Student: A methionine on a helix of transketolase marks this site, beside a phenylalanine and a strand. What does a nanobody need to fit there?

The target: MECIVRHSVDDKVTVIAAGVTLHEALLAADELARKDIAIRVIDLFTVKPLDVITIITSAKATGGRVVTVEDHHPEGGIGEAVCAAVAMEPDIVVEQLAVVGVPRSGRSSELLNMFGIGASQIIQAVENLLEMD

The starting nanobody: QVQLVESGGRLVQTGGSLRLSCAASGDTFRINSNGWFRQAPGKEREFVAAINASSGSTYYADSVAGRFTISRDNAKNTVALQMNSLKPEDTAIYYCAAVVRQGRYQYELYWGQGTQVTVSS

Folding the sequences together gives this model.
Amino acid sequence: MECIVRHSVDDKVTVIAAGVTLHEALLAADELARKDIAIRVIDLFTVKPLDVITIITSAKATGGRVVTVEDHHPEGGIGEAVCAAVAMEPDIVVEQLAVVGVPRSGRSSELLNMFGIGASQIIQAVENLLEMD
Amino acid sequence: QVQLVESGGRLVQTGGSLRLSCAASGDTFRINSNGWFRQAPGKEREFVAAINASSGSTYYADSVAGRFTISRDNAKNTVALQMNSLKPEDTAIYYCAAVVRQGRYQYELYWGQGTQVTVSS
């Protein structure tokens, strides 16, 4: 079940994350807010069954801009499920952030940033999507 | 393809020092960062140290901070772990890791075979 854990009327991008990547997405949201960029954050508890209505509604509310973040391989993960969910919708772009092989140990924030799926990479992906407009 | 080969693991006395080395070959231009992990018998593999390949920024597990130093030689594509003030608790197989870019925001960890470090009392 998906849950919108951060939202405003002014959200520019929807970020979908789970587990350890959710914390990084919330850190990214805080930093982007200091730049007057609001983002919506969805906590995805399970890939199947996916709450397609929530995803499509959030994507449309945020200008069709979606970022997914996962510490699993992209095949069969969050990004592919979200892409399938929005496939029939016009004007939705999904940027997928993923790393394969992440161990559970160590500092999660520093490790996730070193592995390319931390808050700084989420911020960059959000900013790149906004620049495409 | 990235290949990683560790060297330098051996038996040392408590309070001693040891330098591990990791040589990277193959598509090394895709390496975003390097790290060291370790695994003691009966325990899960745990993070030790990491270094960003472009910025040189480093991170350490609390248990090794101040005693271990990770470094990278960009010209030789080698990563080193200088280990000082060794304790019996540091006994483990040490694994070199590389975070390799596979796509725009997609990464994969590559691992070496490991090198045994044993710290005697």

Tutor: Every structure and outcome here is a computed guess, not a measurement. Numbering runs sequentially along each chain, without an antibody scheme. Mutations are always in the binder, made on the best design so far, the template.

Student: Y59 rests against target E110, while Y107 pairs its backbone with target A98 and V100. Does Y59V with Y107F compromise binding?

Tutor: No, it is a predicted improvement and becomes the template. V59 adds target L111, plausibly a good hydrophobic match. F107 keeps the pairing and still touches target V99 and G116, so the hydroxyl seems dispensable.

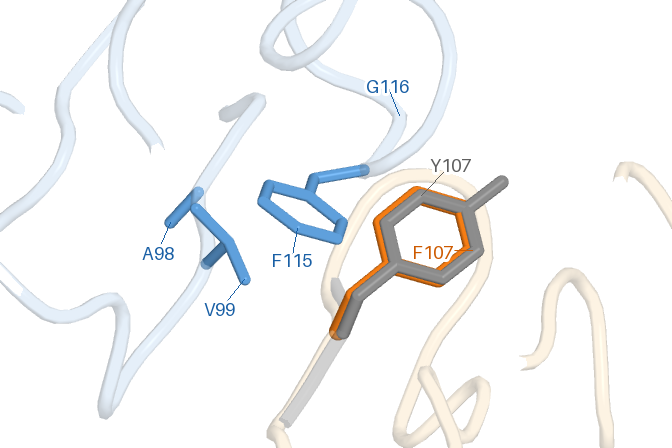
Y107F near target V99 and G116, with the old side chain gray, the new orange and target residues blue. The close-ups each come from a single predicted structure, whose polar contacts are dashed; the text follows the consensus of the predictions, so the two can differ.

Student: S33 hydrogen-bonds to the backbone of target M114, and Q106 grazes target Q96 and A98. Is S33L with Q106L better, worse or a tie?

Tutor: Far worse, by prediction. L33 touches target M114 and F115, and L106 target A98, but the serine's hydrogen bond goes and binder L109 leaves target F115. Leucine may crowd that patch.

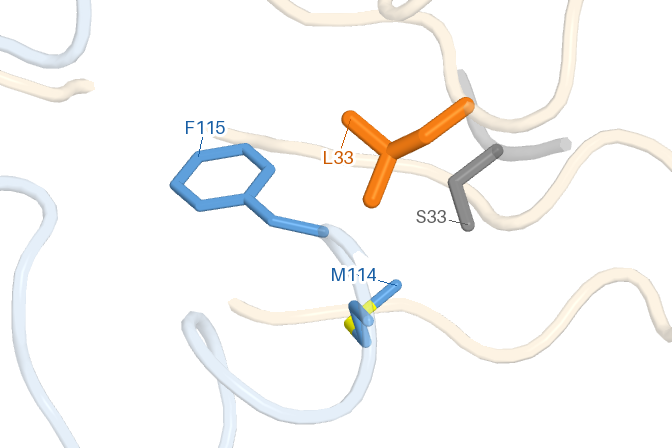
S33L beside target M114 and F115.

Student: R104 brushes target E95 and N128, and F107 covers target V99 and G116. What happens to binding with R104F and F107L?

Tutor: It is predicted to deteriorate sharply. No reliable placement of the binder emerges, so contacts cannot explain why.

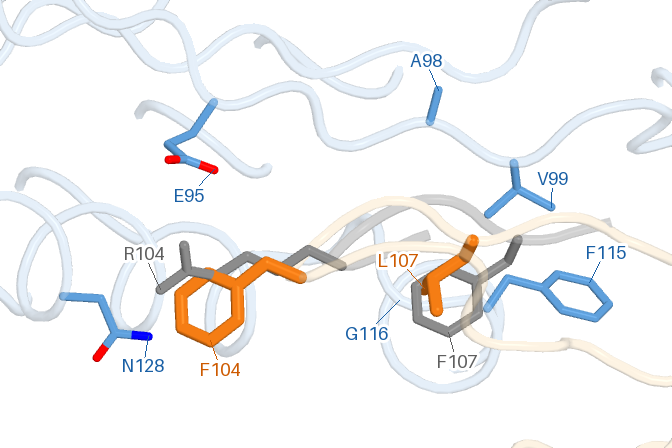
R104F and F107L with target E95, V99, G116 and N128.

Student: N32 skims target M114. Y105 lies against target E95, L97 and A125 and hydrogen-bonds to N128. Were the binder to carry N32W and Y105Q, how would it fare?

Tutor: Likely far worse than the template. W32 gains a hydrogen bond to the backbone of target M114, but Q105 loses target A125 and N128. Either that loss or tryptophan's bulk could be responsible.

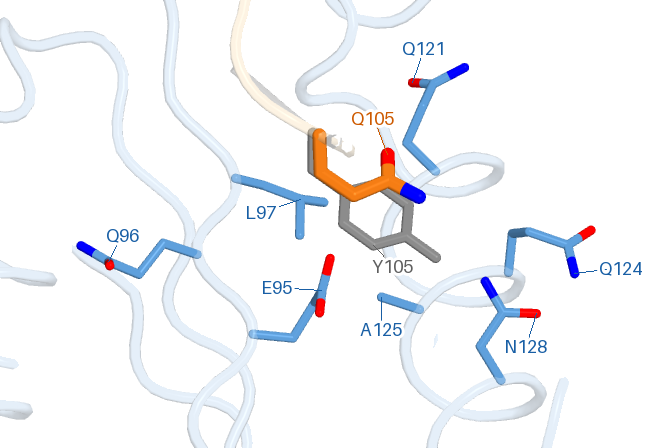
Y105Q among target E95, L97, A125 and N128.

Student: L109 touches target G101, V102 and F115. Should L109V go into affinity maturation with Y105G, which removes the ring lying on target L97?

Tutor: No, the pair is predicted to undermine binding. Both backbone pairings survive, but G105 loses the tyrosine's packing and V109 falls short of target F115. Side chains apparently matter alongside the pairing.

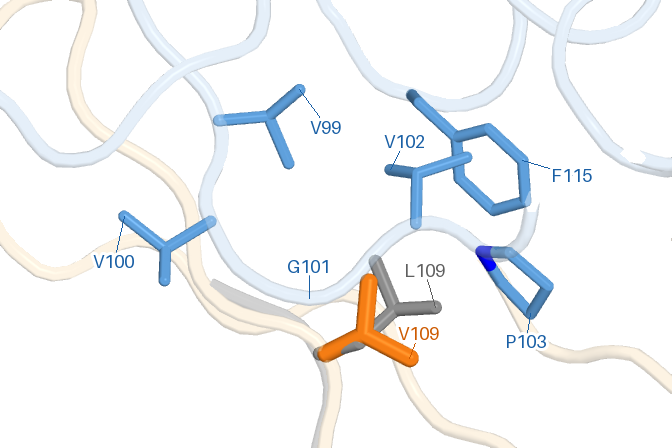
L109V near target G101, V102 and F115.

Student: S55 has no steady target contact, and L109 reaches target F115. Does S55D with L109M compromise binding?

Tutor: No, modelled binding improves, and this variant becomes the template. M109 retains target V102 and F115 and the backbone pairing with V100, while binder F37 and R45 add target G106 and P103, respectively. Flexible methionine may fit better, though D55, still without steady contact, could contribute.

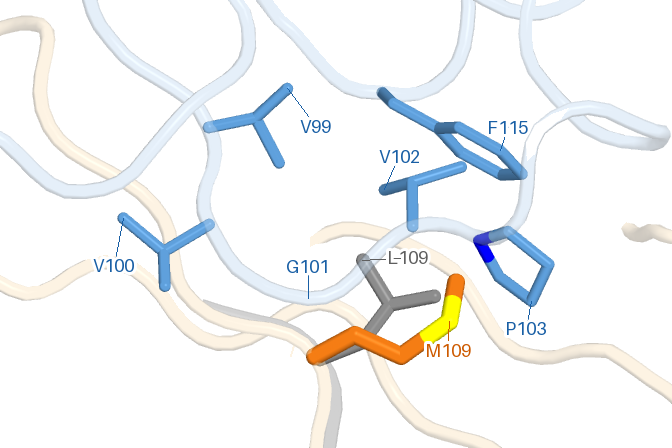
L109M near target V100, V102 and F115.

Student: N52 touches target M114, and Y105 now hydrogen-bonds to target N128 and the backbone of A125. How would you tag N52S with Y105R: better, worse or tie?

Tutor: Better in the prediction, so both carry forward. S52 still meets target M114. R105 gives up those hydrogen bonds but keeps target E95, L97 and A125. Its long, positive side chain may suit this partly acidic surface, or the smaller serine may ease the fit.

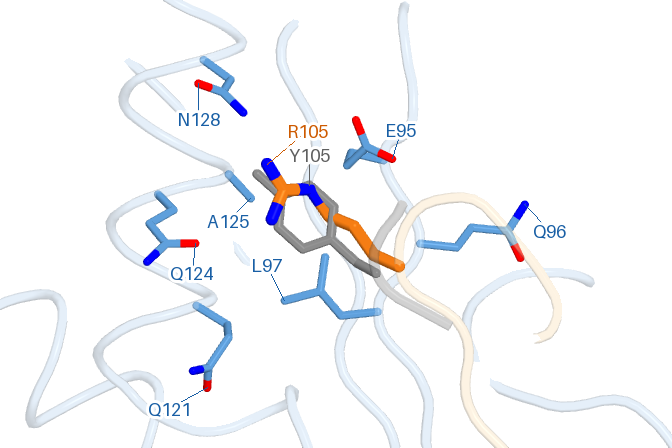
Y105R among target E95, L97 and A125.

Student: A50 lightly touches target L111, M114 and F115, and S52 rests on target M114. What happens with A50F and S52W?

Tutor: Predicted binding deteriorates greatly. Both rings contact target M114, but binder N32 loses its hydrogen bond to that residue's backbone and S33 its packing there. The rings probably displace their neighbors.

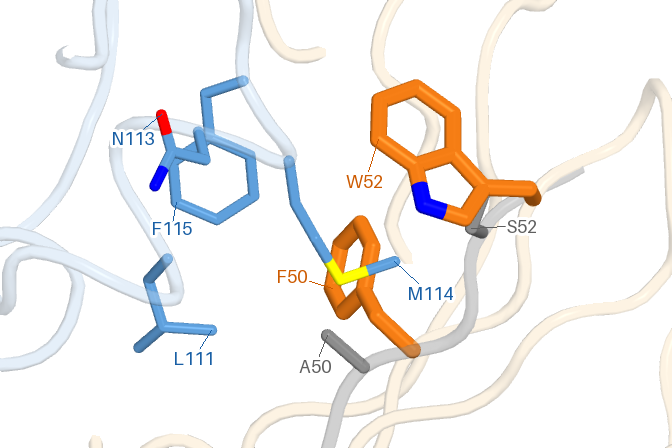
A50F and S52W around target L111, M114 and F115.

Student: I51, like A50, only grazes target M114. How would a binder carrying A50L and I51L fare?

Tutor: Likely worse than the template. L50 engages target L111, M114 and F115, while L51 stays marginal. Binder F37 loses target G106, suggesting that filling this space shifts the binder.

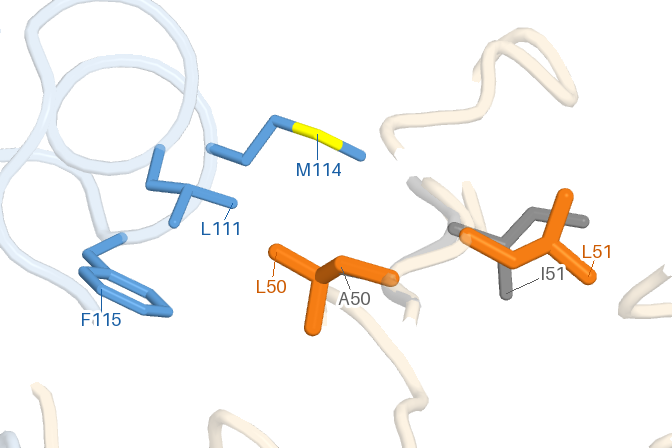
A50L and I51L beside target L111, M114 and F115.

Student: S52 meets target M114, and R105 pairs its backbone with target A98. Should S52G and R105P go into maturation?

Tutor: No, they are expected to undermine binding severely. G52 hardly reaches target M114, and P105 loses the pairing and its packing. Proline lacks a backbone NH, which likely makes it a poor strand partner.

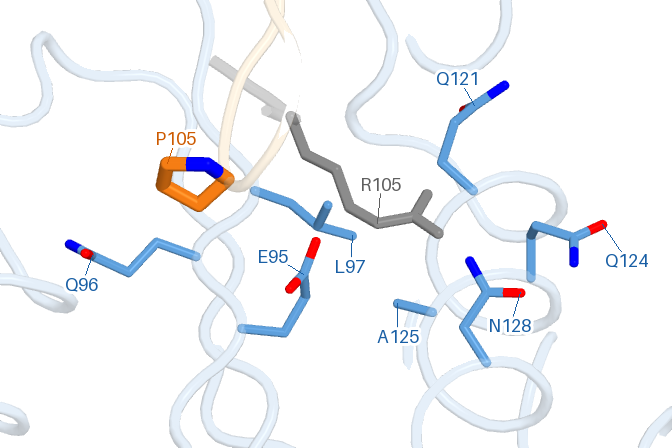
R105P near target E95, L97 and A125.

Student: Binder V99 touches target F115, and R105 lies along target E95, L97 and A125. Does V99P with R105Y compromise binding?

Tutor: Yes, by prediction. P99 keeps target F115 and Y105 regains the bond to target N128, but binder N32 loses its hydrogen bond and R104 its packing on target E95. Tyrosine serves in earlier templates, so proline may distort the loop, though losing arginine could also cost.

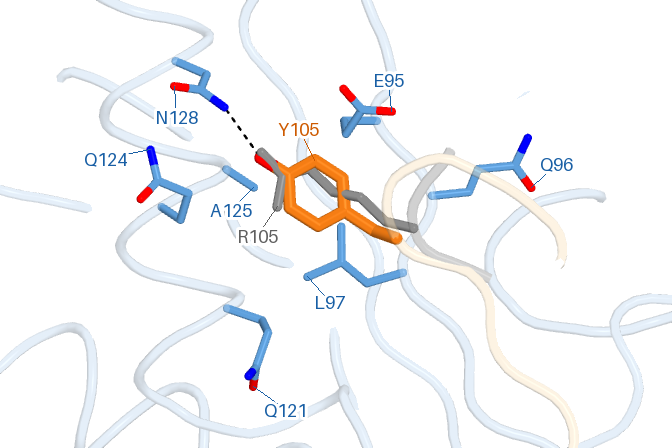
R105Y among target E95, L97, Q124 and N128.

Student: A50 sits loosely by target M114, and R104 forms a salt bridge with target E95. Is A50I with R104K better, worse or a tie?

Tutor: Worse, as modelled. K104 preserves the bridge, and I50 meets target M114 and F115. As with leucine at 50, binder S33 and F37 lose packing contacts, which hints at crowding.

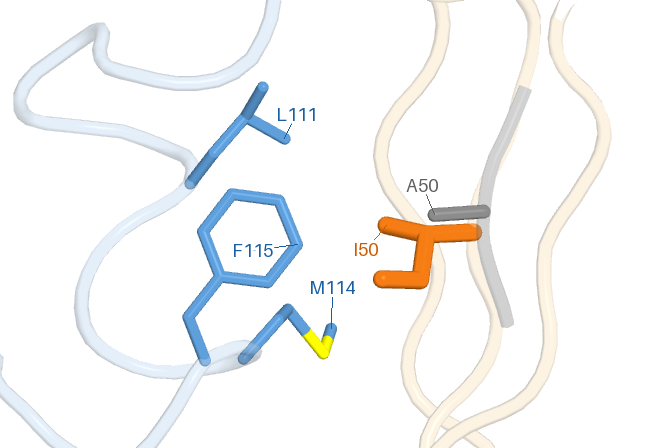
A50I beside target L111, M114 and F115.

Student: S33 leans on target M114, and F107 on target V99 and G116. What happens with S33P and F107L?

Tutor: Computed binding falls steeply. P33 has no steady contact, L107 loses target G116, and binder N32 and R45 lose hydrogen bonds. Proline may reshape CDR1, and leucine may lack the ring's reach.

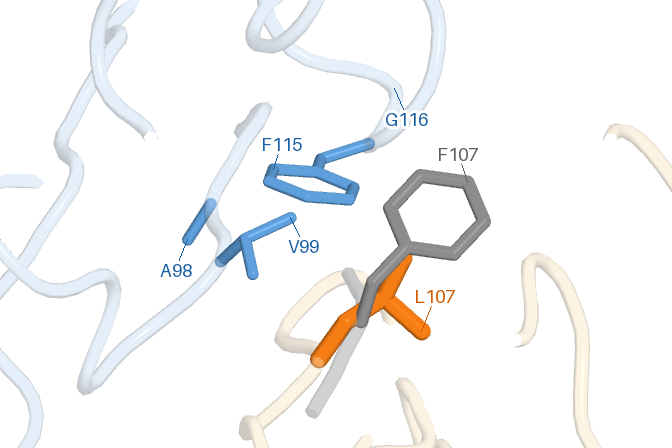
F107L near target V99 and G116.

Student: A50 and I51 make only glancing contact around target M114. Were they mutated to A50G and I51P, how would the binder fare?

Tutor: Likely far worse than the template. There is no trustworthy bound structure to interpret, though glycine and proline could destabilize the binder's own strand.

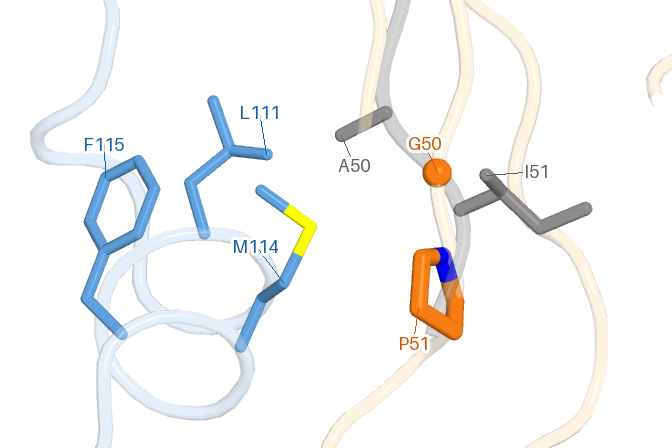
A50G and I51P with target L111, M114 and F115.

Student: S33 contacts target M114, which I51 only brushes. Should S33E and I51V go into maturation?

Tutor: No, predicted binding suffers badly. Both positions keep similar contacts, but binder N32 loses its hydrogen bond. A charged glutamate probably sits poorly against this hydrophobic patch.

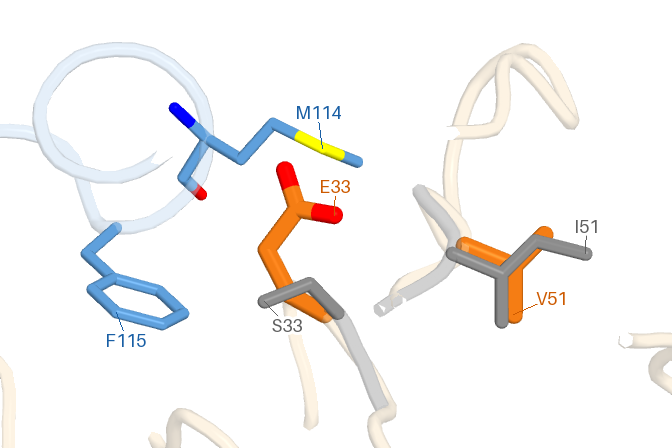
S33E and I51V near target M114 and F115.

Student: S52 rests against target M114, and S57 skims it. Does S52I with S57P compromise binding?

Tutor: Yes, heavily in the prediction. I52 still touches target M114 and P57 stays peripheral, but binder N32 and S33 lose their hold on that methionine. Branched bulk or a stiffened loop could be the cause.

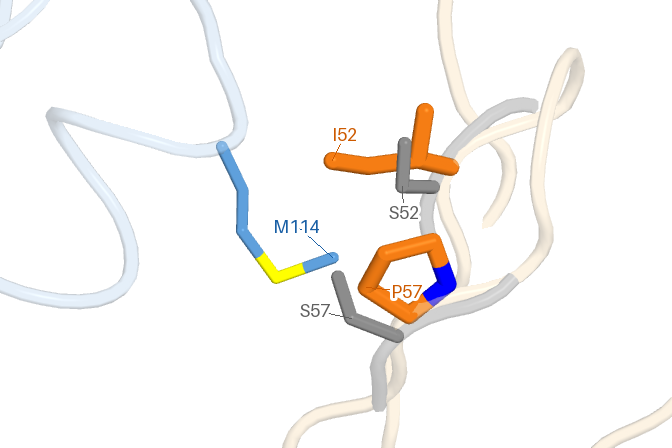
S52I and S57P beside target M114.

Student: Which design comes out best overall?

Tutor: The template carrying N52S, S55D, Y59V, Y105R, Y107F and L109M. It is predicted to bind far better than the start, with a confidently modelled interface.

Its sequence: QVQLVESGGRLVQTGGSLRLSCAASGDTFRINSNGWFRQAPGKEREFVAAISASDGSTVYADSVAGRFTISRDNAKNTVALQMNSLKPEDTAIYYCAAVVRQGRRQFEMYWGQGTQVTVSS

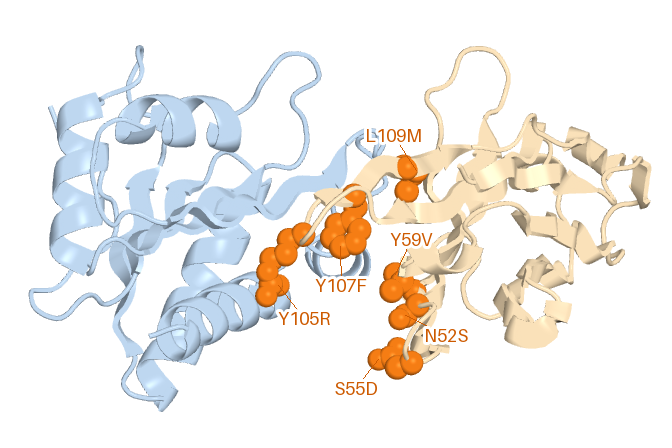
The final complex, with the target pale blue, the binder pale orange and side chains changed from the start as orange spheres.

Student: So what does this target want from a binder?

Tutor: The predictions favor a CDR3 that pairs with the target strand at A98 and V100 through the backbones of binder positions 105, 107 and 109. They favor a long side chain such as arginine at 105, an aromatic ring at 107, methionine at 109 reaching target F115, and a positive charge at 104 facing target E95. Binder framework residues F37, R45, F47 and W111 hold the target loop from P103 to G106.

Around target M114, they favor compact binder residues, namely N32, S33, A50 and S52, with hydrophobic V59 against target L111. They disfavor bulk or a negative charge pressed against that methionine, even when contacts are added, and every variant introducing proline or glycine fares worse. Because the mutations come in pairs, each single-position preference remains an inference.